Mutating a minibinder against a Fido domain-containing protein from Bacillota

Target sequence: MLTRQQNIFLAKKTFTELVFNTAYIEGCNVTFPQTQTIIDGAVVSGISVDDIQTVLNLRDGWKFVINSVDATLTLEYICKINEYVSRNESLEWGVLRKGTVGVGDFIPSIPIKENVLKEIERINGINNPIDKALEYFAYACKQQLFWDGNKRTSTMVASKILIENGEGILTIGKDNAEEFNVTLNNWYLKNELQPLKDCLRKCIRTLEI

Starting binder sequence: MSLEVELEEFLSFFSEDGDPAARRVVEEIAAVLEDRDNLSPRSLKIRIYRILRRAGLDDPLVEAAQRLIRAI

Predicted structure:
């Protein structure tokens, strides 16, 4: 277990990896070196403008999380992360969606603010920080709170909870991407929560002291 | 359902309405999808959202476009 400051330092040291992994899961066509170059503000050829924008949005989203781990987990905080990650990439950003979205055959109901607030309150009441982070991820992804950026937002919120408590950082890398996609889809369609949580636990990056 | 089927339904649905603003949005989205061999699925989705956002339409057109996005 890390101190909060050690965990923040770990997040800063692994910053390019966090941005790269998040971009990879979203299907961005960038390499790790290209991700570093974009983060540093240098010119990169051979990458679409759309992918560059996504990487820059992810950079700013992760910076926000790392600089705000002490904040209370509220709907406003969650919406701010979604604004960073999905601005200029979605119909609306930083607000709960007002219309239908879907992932394949899975079409969740439109989120109702009162119910979302109740779920955030329930999740805030979970004592174990890892259980809290994984419960948030599963809930928010399946509800699809936003027009887009749901996985990115959920990853960053789960990581905020972990970093705040010295329990590492949730980052889904290439080696776990296939298992993540399968278990997430089964959570959506078959309500199989534990396999998703088991996969996510493998994706918690930490540092042995 | 395949992207081709969803696109045909999308085009057919709004060509019968005659609303010039909705028809322009439908045509812009179709043009994005005609270029799909040169764009990633992610880029296609982003560009469709930008067209919908500029148009300011909320109703059946957004719902129909979401079906297209799910097929991408």
């Amino acid at each position: 277990m890390l101190t909060r400051q050690q965990n923040i330092f770990l997040a800063k040291k692994t910053f390019t990896e966090l941005v790269f992994n998040t971009a990879y899961i979203e299907g961005c066509n960038v390499t790790f070196p290209q991700t570093q170059t974009i983060i540093d503000g240098a010119v990169v050829s051979g990458i679409s403008v759309d992918d560059i924008q996504t990487v820059l949005n992810l950079r700013d989203g992760w910076k926000f999380v790392i600089n705000s781990v002490d904040a209370t987990l509220t709907l406003e905080y969650i919406c701010k992360i979604n604004e960073y990650v999905s601005r200029n990439e979605s119909l609306e950003w930083g607000v709960l969606r007002k219309g239908t979205v879907g992932v394949g055959d899975f079409i969740p109901s439109i989120p109702i603010k009162e119910n979302v607030l109740k779920e955030i309150e329930r999740i805030n009441g979970i004592n174990n920080p890892i259980d809290k982070a994984l419960e948030y991820f599963a809930y928010a992804c399946k509800q699809q709170l936003f027009w887009d950026g749901n996985k990115r937002t959920s990853t960053m919120v789960a990581s905020k909870i972990l970093i705040e408590n010295g329990e590492g950082i949730l980052t889904i890398g290439k080696d776990n991407a296939e298992e993540f996609n399968v278990t997430l889809n089964n959570w959506y369609l078959k309500n199989e929560l534990q396999p998703l949580k088991d996969c996510l636990r493998k994706c918690i990056r930490t540092l042995e002291i | 359902m395949s992207l081709e089927v969803e696109l045909e339904e999308f085009l057919s649905f709004f060509s019968e309405d005659g609303d010039p603003a909705a028809r322009r949005v439908v045509e812009e989205i179709a043009a994005v999808l005609e270029d799909r061999d040169n764009l990633s699925p992610r880029s296609l989705k982003i560009r469709i959202y930008r067209i919908l956002r500029r148009a300011g339409l909320d109703d059946p057109l957004v719902e129909a476009a979401q079906r297209l996005i799910r097929a991408i």

All structures and binding effects described here were predicted by computation, not measured.

1. The first variant put histidine in place of the binder's Arg42, which formed salt bridges with target Glu26 and Glu89, and glutamine in place of Ser43, which hydrogen-bonded to target Asp50. The predicted effect on binding, judged against the starting design, was neutral. His42 lost the bridges, but Gln43 bonded to target Ser48 and Asp51, perhaps compensating. The starting design remained the incumbent, the parent of every variant until one improved on it.

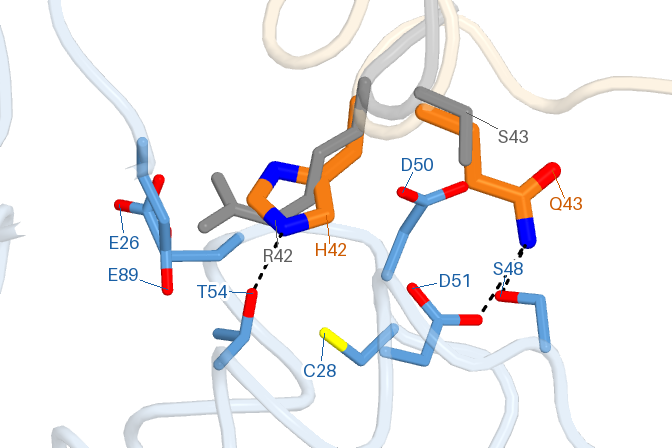
Histidine and glutamine at binder positions 42 and 43 near target Glu26, Asp50 and Glu89, with old side chains gray, new ones orange and target residues blue. Only one of the repeated predictions is pictured each time, with dashes for its possible hydrogen bonds; only those that persist from model to model count as bonds in the text.

2. Isoleucine replaced both Lys45, which paired with target Asp148, and Leu52, which grazed target Leu91; alanine replaced Val62, which rested against target Leu91 and Trp147. In the model, this variant looked like a far worse binder than the incumbent. Ile52 nestled against Leu91, but positions 45 and 62 disengaged, suggesting that the salt bridge, the hydrophobic contact or both mattered.

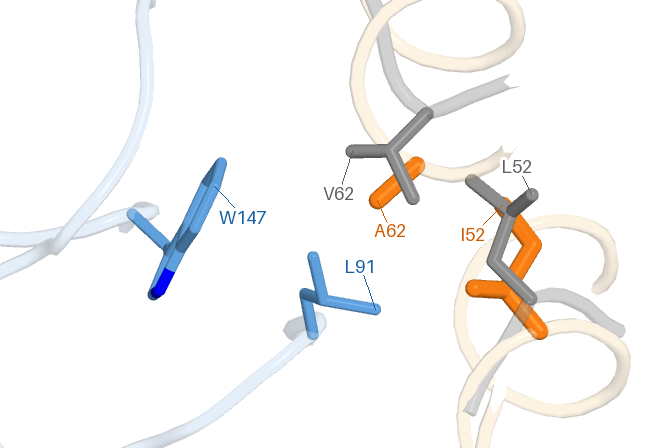
Alanine and isoleucine at binder positions 62 and 52, with target Leu91 and Trp147.

3. Histidine replaced both Arg50, which paired with target Asp50, and Glu63, which brushed target Thr100; leucine replaced Arg70, which lay against target Gly102. This form was predicted to perform worse than the incumbent. Leu70 still met Gly102, but position 50 lost its salt bridge and binder Tyr49 lost its hydrogen bond to the target's Trp147 backbone, both plausible costs.

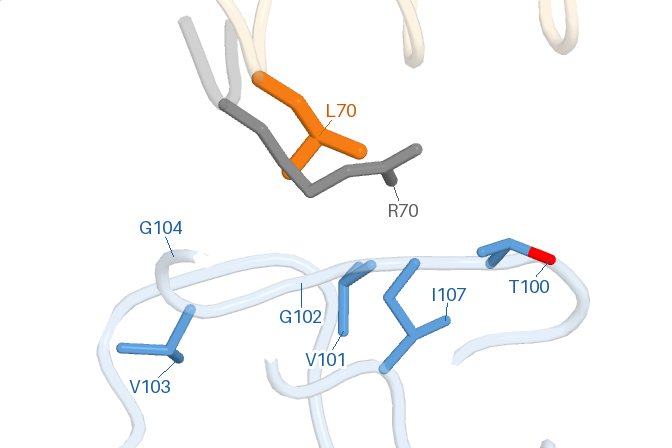
Leucine in place of binder Arg70, with target Gly102 and Ile107.

4. Threonine replaced Ser40 and lysine replaced Leu57, both loop residues without lasting target contacts, and histidine replaced the salt-bridging Arg42. The computed effect on binding was an improvement. Thr40 skimmed target Gly27, His42 kept a hydrogen bond to target Thr54, and Lys57 reached target Leu91 and paired with Glu92 beside it. That new charge pair may have helped, although no mutation was tested alone. All three were carried forward.

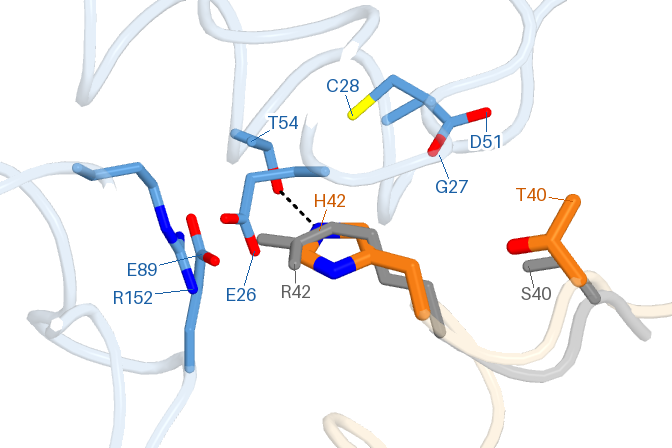
Histidine and threonine at binder positions 42 and 40, with target Glu26, Gly27 and Thr54.

5. Lysine replaced Ser43, the partner of target Asp50; isoleucine replaced Arg53, which lay across target Asn88, Leu91 and Trp93; and valine replaced Gln66, which touched target Val101. The modelled variant looked like a far worse binder than the incumbent. It could not be placed reliably on the target, so no particular contact explained the decline.

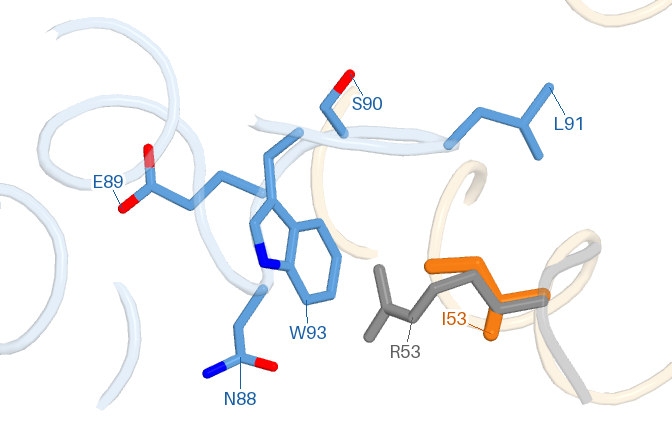
Isoleucine in place of binder Arg53, with target Asn88, Leu91 and Trp93.

6. Asparagine replaced Tyr49, which covered target residues 89 to 91; tryptophan replaced Leu52, beside target Leu91; and aspartate replaced Arg53, which bonded to the target's Ser90 backbone. Against the target, this form was predicted to perform far worse than the incumbent. Trp52 leaned on Leu91, but Asn49 covered less of that loop and Asp53 lost contact. Shorter side chains, one of them negative, probably suited this acidic loop poorly.

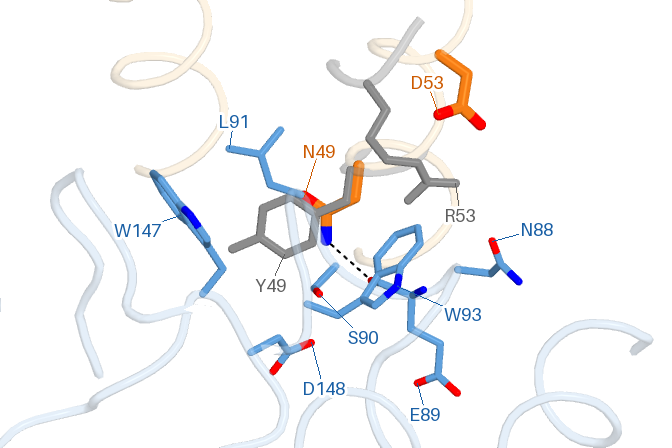
Asparagine and aspartate at binder positions 49 and 53, with target Glu89, Ser90 and Leu91.

7. Glutamate replaced Arg47, which paired with target Asp50; threonine replaced Arg53, on the target's Leu91 loop; and isoleucine replaced Arg70, which touched target Gly102 and Ile107. The predicted effect on binding was a large reduction. Glu47 put a negative charge near Asp50, Thr53 hardly reached the loop, and Ile70 met target Gly102 and Gly104. Repulsion and lost reach may both have contributed.

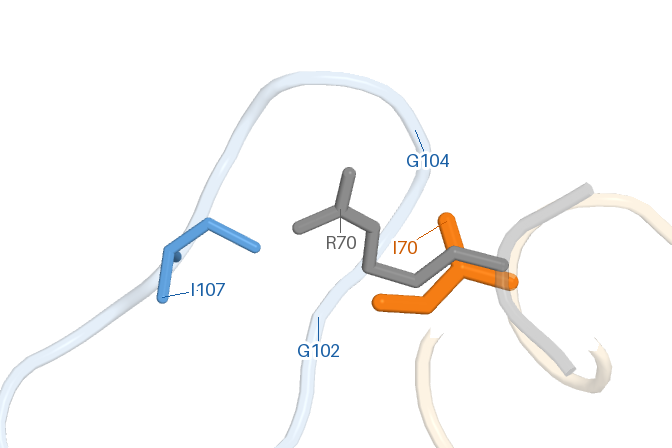
Isoleucine in place of binder Arg70, with target Gly102, Gly104 and Ile107.

8. Tyrosine replaced both Thr40, near target Gly27, and Val62, against target Leu91 and Trp147, while valine replaced the loop-binding Arg53. By prediction, this variant looked like a far worse binder than the incumbent. No dependable complex emerged, leaving crowding by the rings and loss of arginine's reach as conjectures.

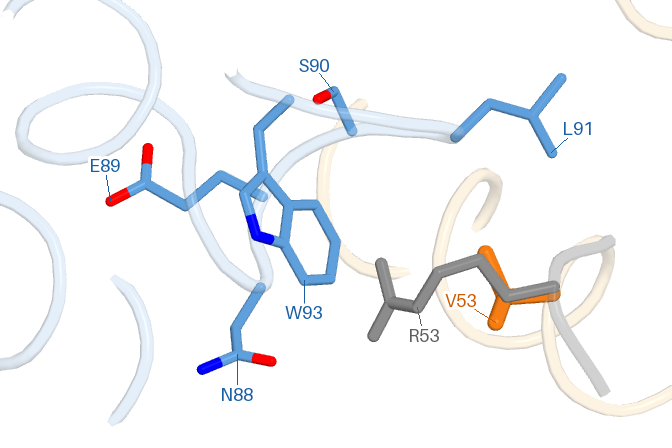
Valine in place of binder Arg53, with target Ser90, Leu91 and Trp93.

9. Lysine replaced Arg47, the partner of target Asp50; glutamine replaced Leu52, at the edge of target Leu91; and methionine replaced Asp58, which had no regular target partner. This form was computed to perform far worse than the incumbent. Its placement was uncertain, so contacts offered no explanation, though a polar residue at 52 might have disturbed the binder's own packing.

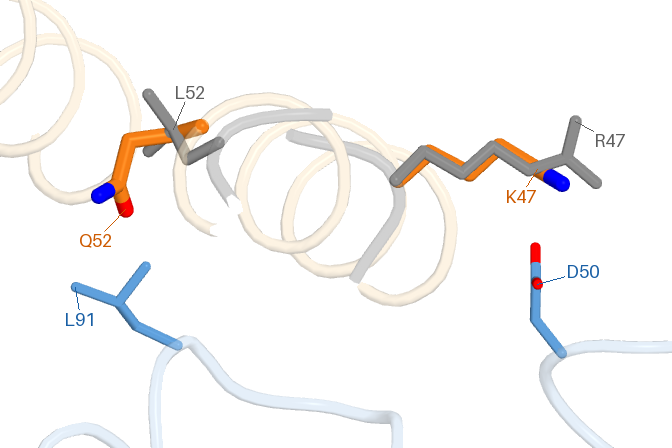
Lysine and glutamine at binder positions 47 and 52, overlaid on the incumbent's pose beside target Asp50 and Leu91.

10. Tyrosine replaced Lys45 and lysine replaced Arg47, the respective partners of target Asp148 and Asp50. The modelled effect on binding was a large reduction. Lys47 kept its salt bridge, whereas Tyr45 disengaged and binder Ser43 and Tyr49 lost hydrogen bonds. Removing the charge at 45 seemed the likelier cause.

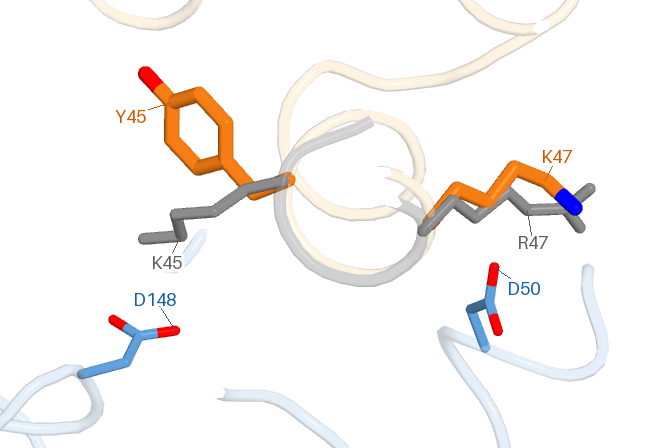
Tyrosine and lysine at binder positions 45 and 47, with target Asp50 and Asp148.

11. Histidine replaced both Lys45, paired with target Asp148, and Arg70, against target Gly102 and Ile107; tyrosine replaced Ile46, which touched target Glu89. The variant looked like a far worse binder in the prediction. Without a trustworthy complex the cause stayed open, although histidine, being mostly uncharged, generally substitutes poorly in a salt bridge.

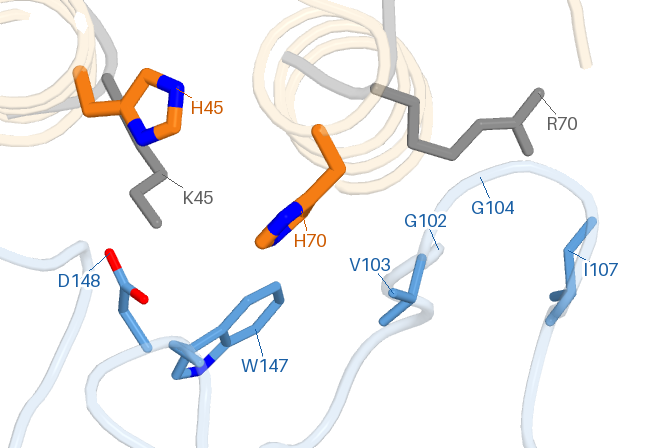
Histidines in place of binder Arg70 and Lys45, with target Gly102, Ile107 and Asp148.

12. Tryptophan replaced His42, bonded to target Thr54; tyrosine replaced Arg50, paired with target Asp50; and aspartate replaced Glu63, near target Thr100. This form was predicted to perform far worse than the incumbent. Its binding geometry was unresolved, so added bulk and lost charge were only possible explanations.

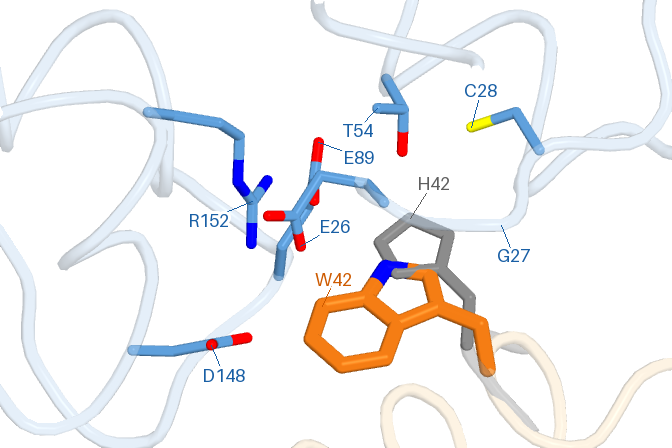
Tryptophan in place of binder His42, overlaid on the incumbent's pose near target Glu26, Thr54 and Glu89.

13. Leucine replaced Ile46, against target Glu89, while phenylalanine replaced Leu52 and lysine replaced Arg53, both beside target Leu91. The computed effect on binding was a large reduction. Leu46 added contact with target Asp50 and Phe52 stayed peripheral. Lys53 lost target Asn88 and bonded to the backbone of target Leu91 rather than Ser90. These modest shifts did not clearly explain the drop, but suggested that shape mattered even when charge was preserved.

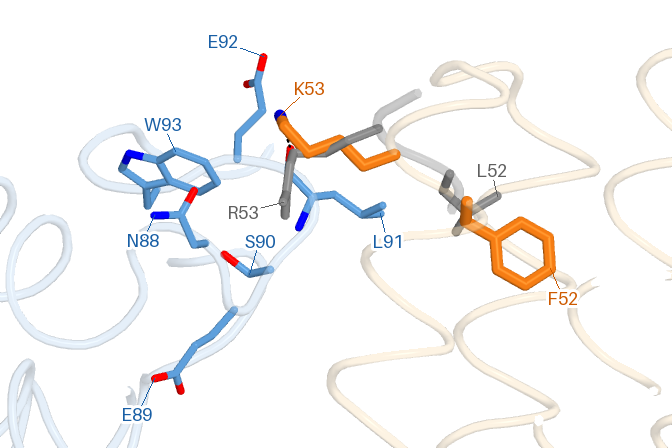
Lysine and phenylalanine at binder positions 53 and 52, with target Asn88, Leu91 and Trp93.

14. This variant had glutamate in place of Pro60 and phenylalanine in place of Ala71, neither of which had engaged the target. In the model, it looked like a better binder than the incumbent. Phe71 lay against target Gly104, and binder Arg70 gained a backbone hydrogen bond to that glycine, whose lack of a side chain could let a ring approach closely. Glu60 made no lasting contact but might have affected its helix, so credit could not be divided. Both mutations were carried forward.

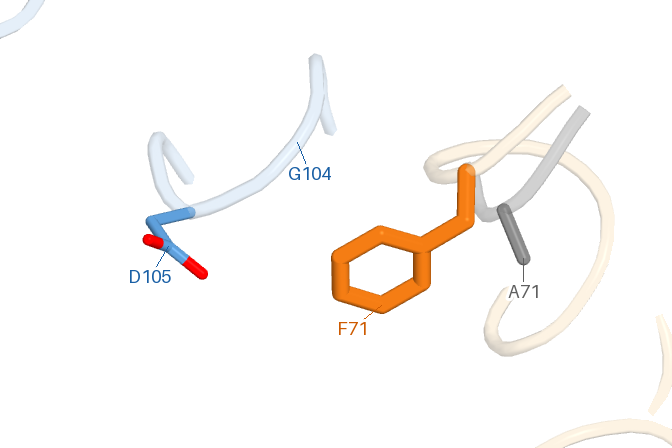
Phenylalanine in place of binder Ala71, with target Gly104 and Asp105.

15. Methionine replaced Ala22 and Asp58, both outside the interface, and glutamine replaced Ser43, bonded to target Asp50. This form was predicted to perform on a par with the incumbent. The methionines found no partners and Gln43 switched to target Asp51, apparently an even trade.

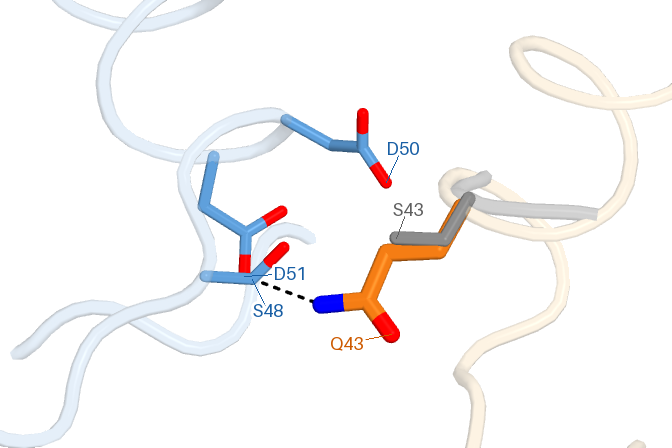
Glutamine in place of binder Ser43, with target Ser48, Asp50 and Asp51.

16. Glycine replaced Val5 and arginine replaced Ser12, first-helix residues that did not engage the target. The predicted effect on binding was neutral. Neither new residue joined the interface, which probably explained the tolerance.

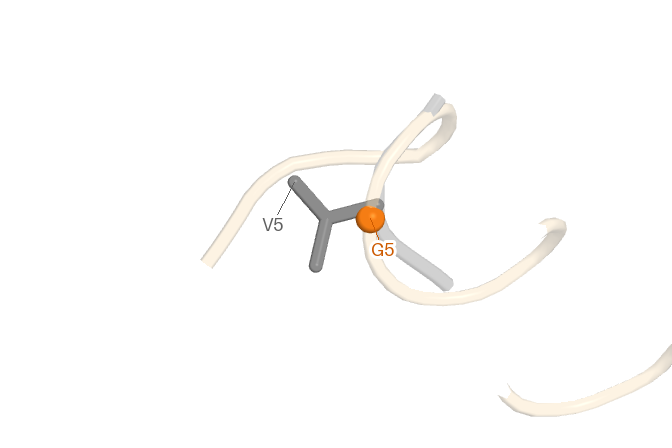
Glycine in place of binder Val5, with no target residue nearby.

17. Glycine replaced Leu52, which grazed target Leu91, and asparagine replaced Arg70, which contacted target Gly102, Gly104 and Ile107. The modelled variant looked like a far worse binder than the incumbent. Asn70 stayed on that loop but lost Ile107, while binder Arg53 and Lys57 lost contacts around Leu91. Glycine's flexibility may have loosened the third helix, although its effect was not isolated.

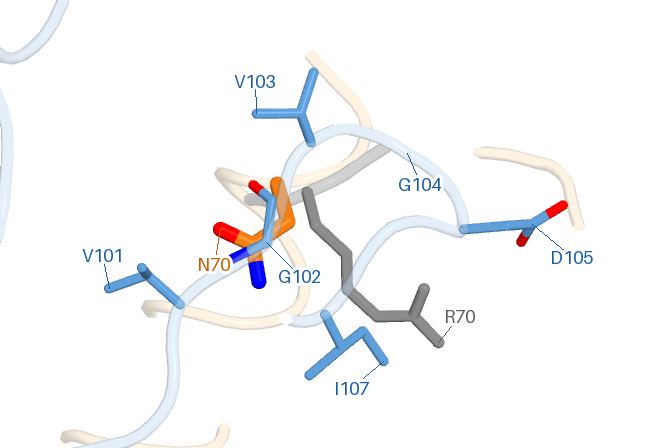
Asparagine in place of binder Arg70, with target Gly102, Gly104 and Ile107.

18. Glutamine replaced Ser43 and lysine replaced Arg47, both partners of target Asp50. This form was predicted to perform on a par with the incumbent, which was retained. Gln43 bonded to target Ser48 and Asp51, and Lys47 kept the salt bridge. Its tolerance here suggested that the accompanying mutations drove the declines in variants 9 and 10.

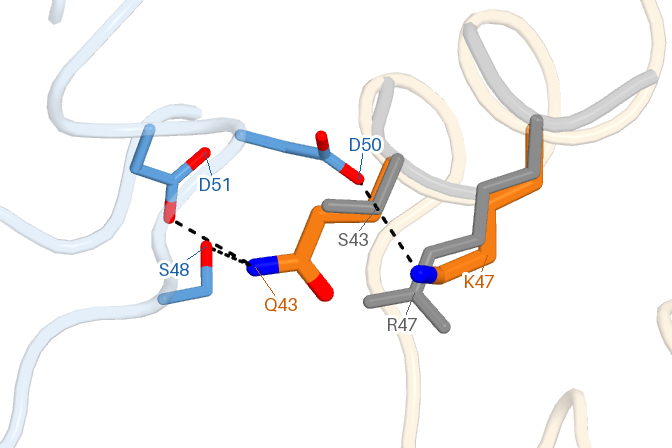
Glutamine and lysine at binder positions 43 and 47, with target Ser48, Asp50 and Asp51.

The best design overall was variant 14, carrying Thr40, His42, Lys57, Glu60 and Phe71. It was predicted to bind far better than the starting design, with a confidently modelled interface.

Final binder sequence: MSLEVELEEFLSFFSEDGDPAARRVVEEIAAVLEDRDNLTPHSLKIRIYRILRRAGKDDELVEAAQRLIRFI

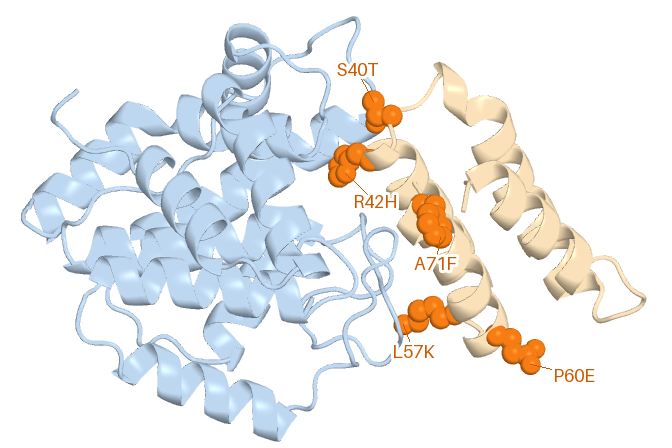
The final complex, with the target pale blue, the binder pale orange and side chains that differ from the start as orange spheres.

The predictions favored positive binder side chains facing the target's acids: Lys45 at Asp148, Lys57 at Glu92, and Arg50 with either arginine or lysine at 47 facing Asp50. Hydrogen-bonding residues sufficed nearby, histidine at 42 and serine or glutamine at 43. The target surface around Glu89, Leu91 and Trp147 was best covered by the binder's aromatic Tyr49, long Arg53, polar Gln66 and hydrophobic Ile46 and Val62. Binder Arg70 and Phe71 suited the target's glycine-rich loop.

The predictions disfavored an acid facing target Asp50 and the loss of positive charge at binder positions 45 or 50. Every variant that altered binder Leu52, Arg53 or Arg70 also fared worse, though always alongside other mutations, so preserving these residues was the cautious choice rather than a proven requirement.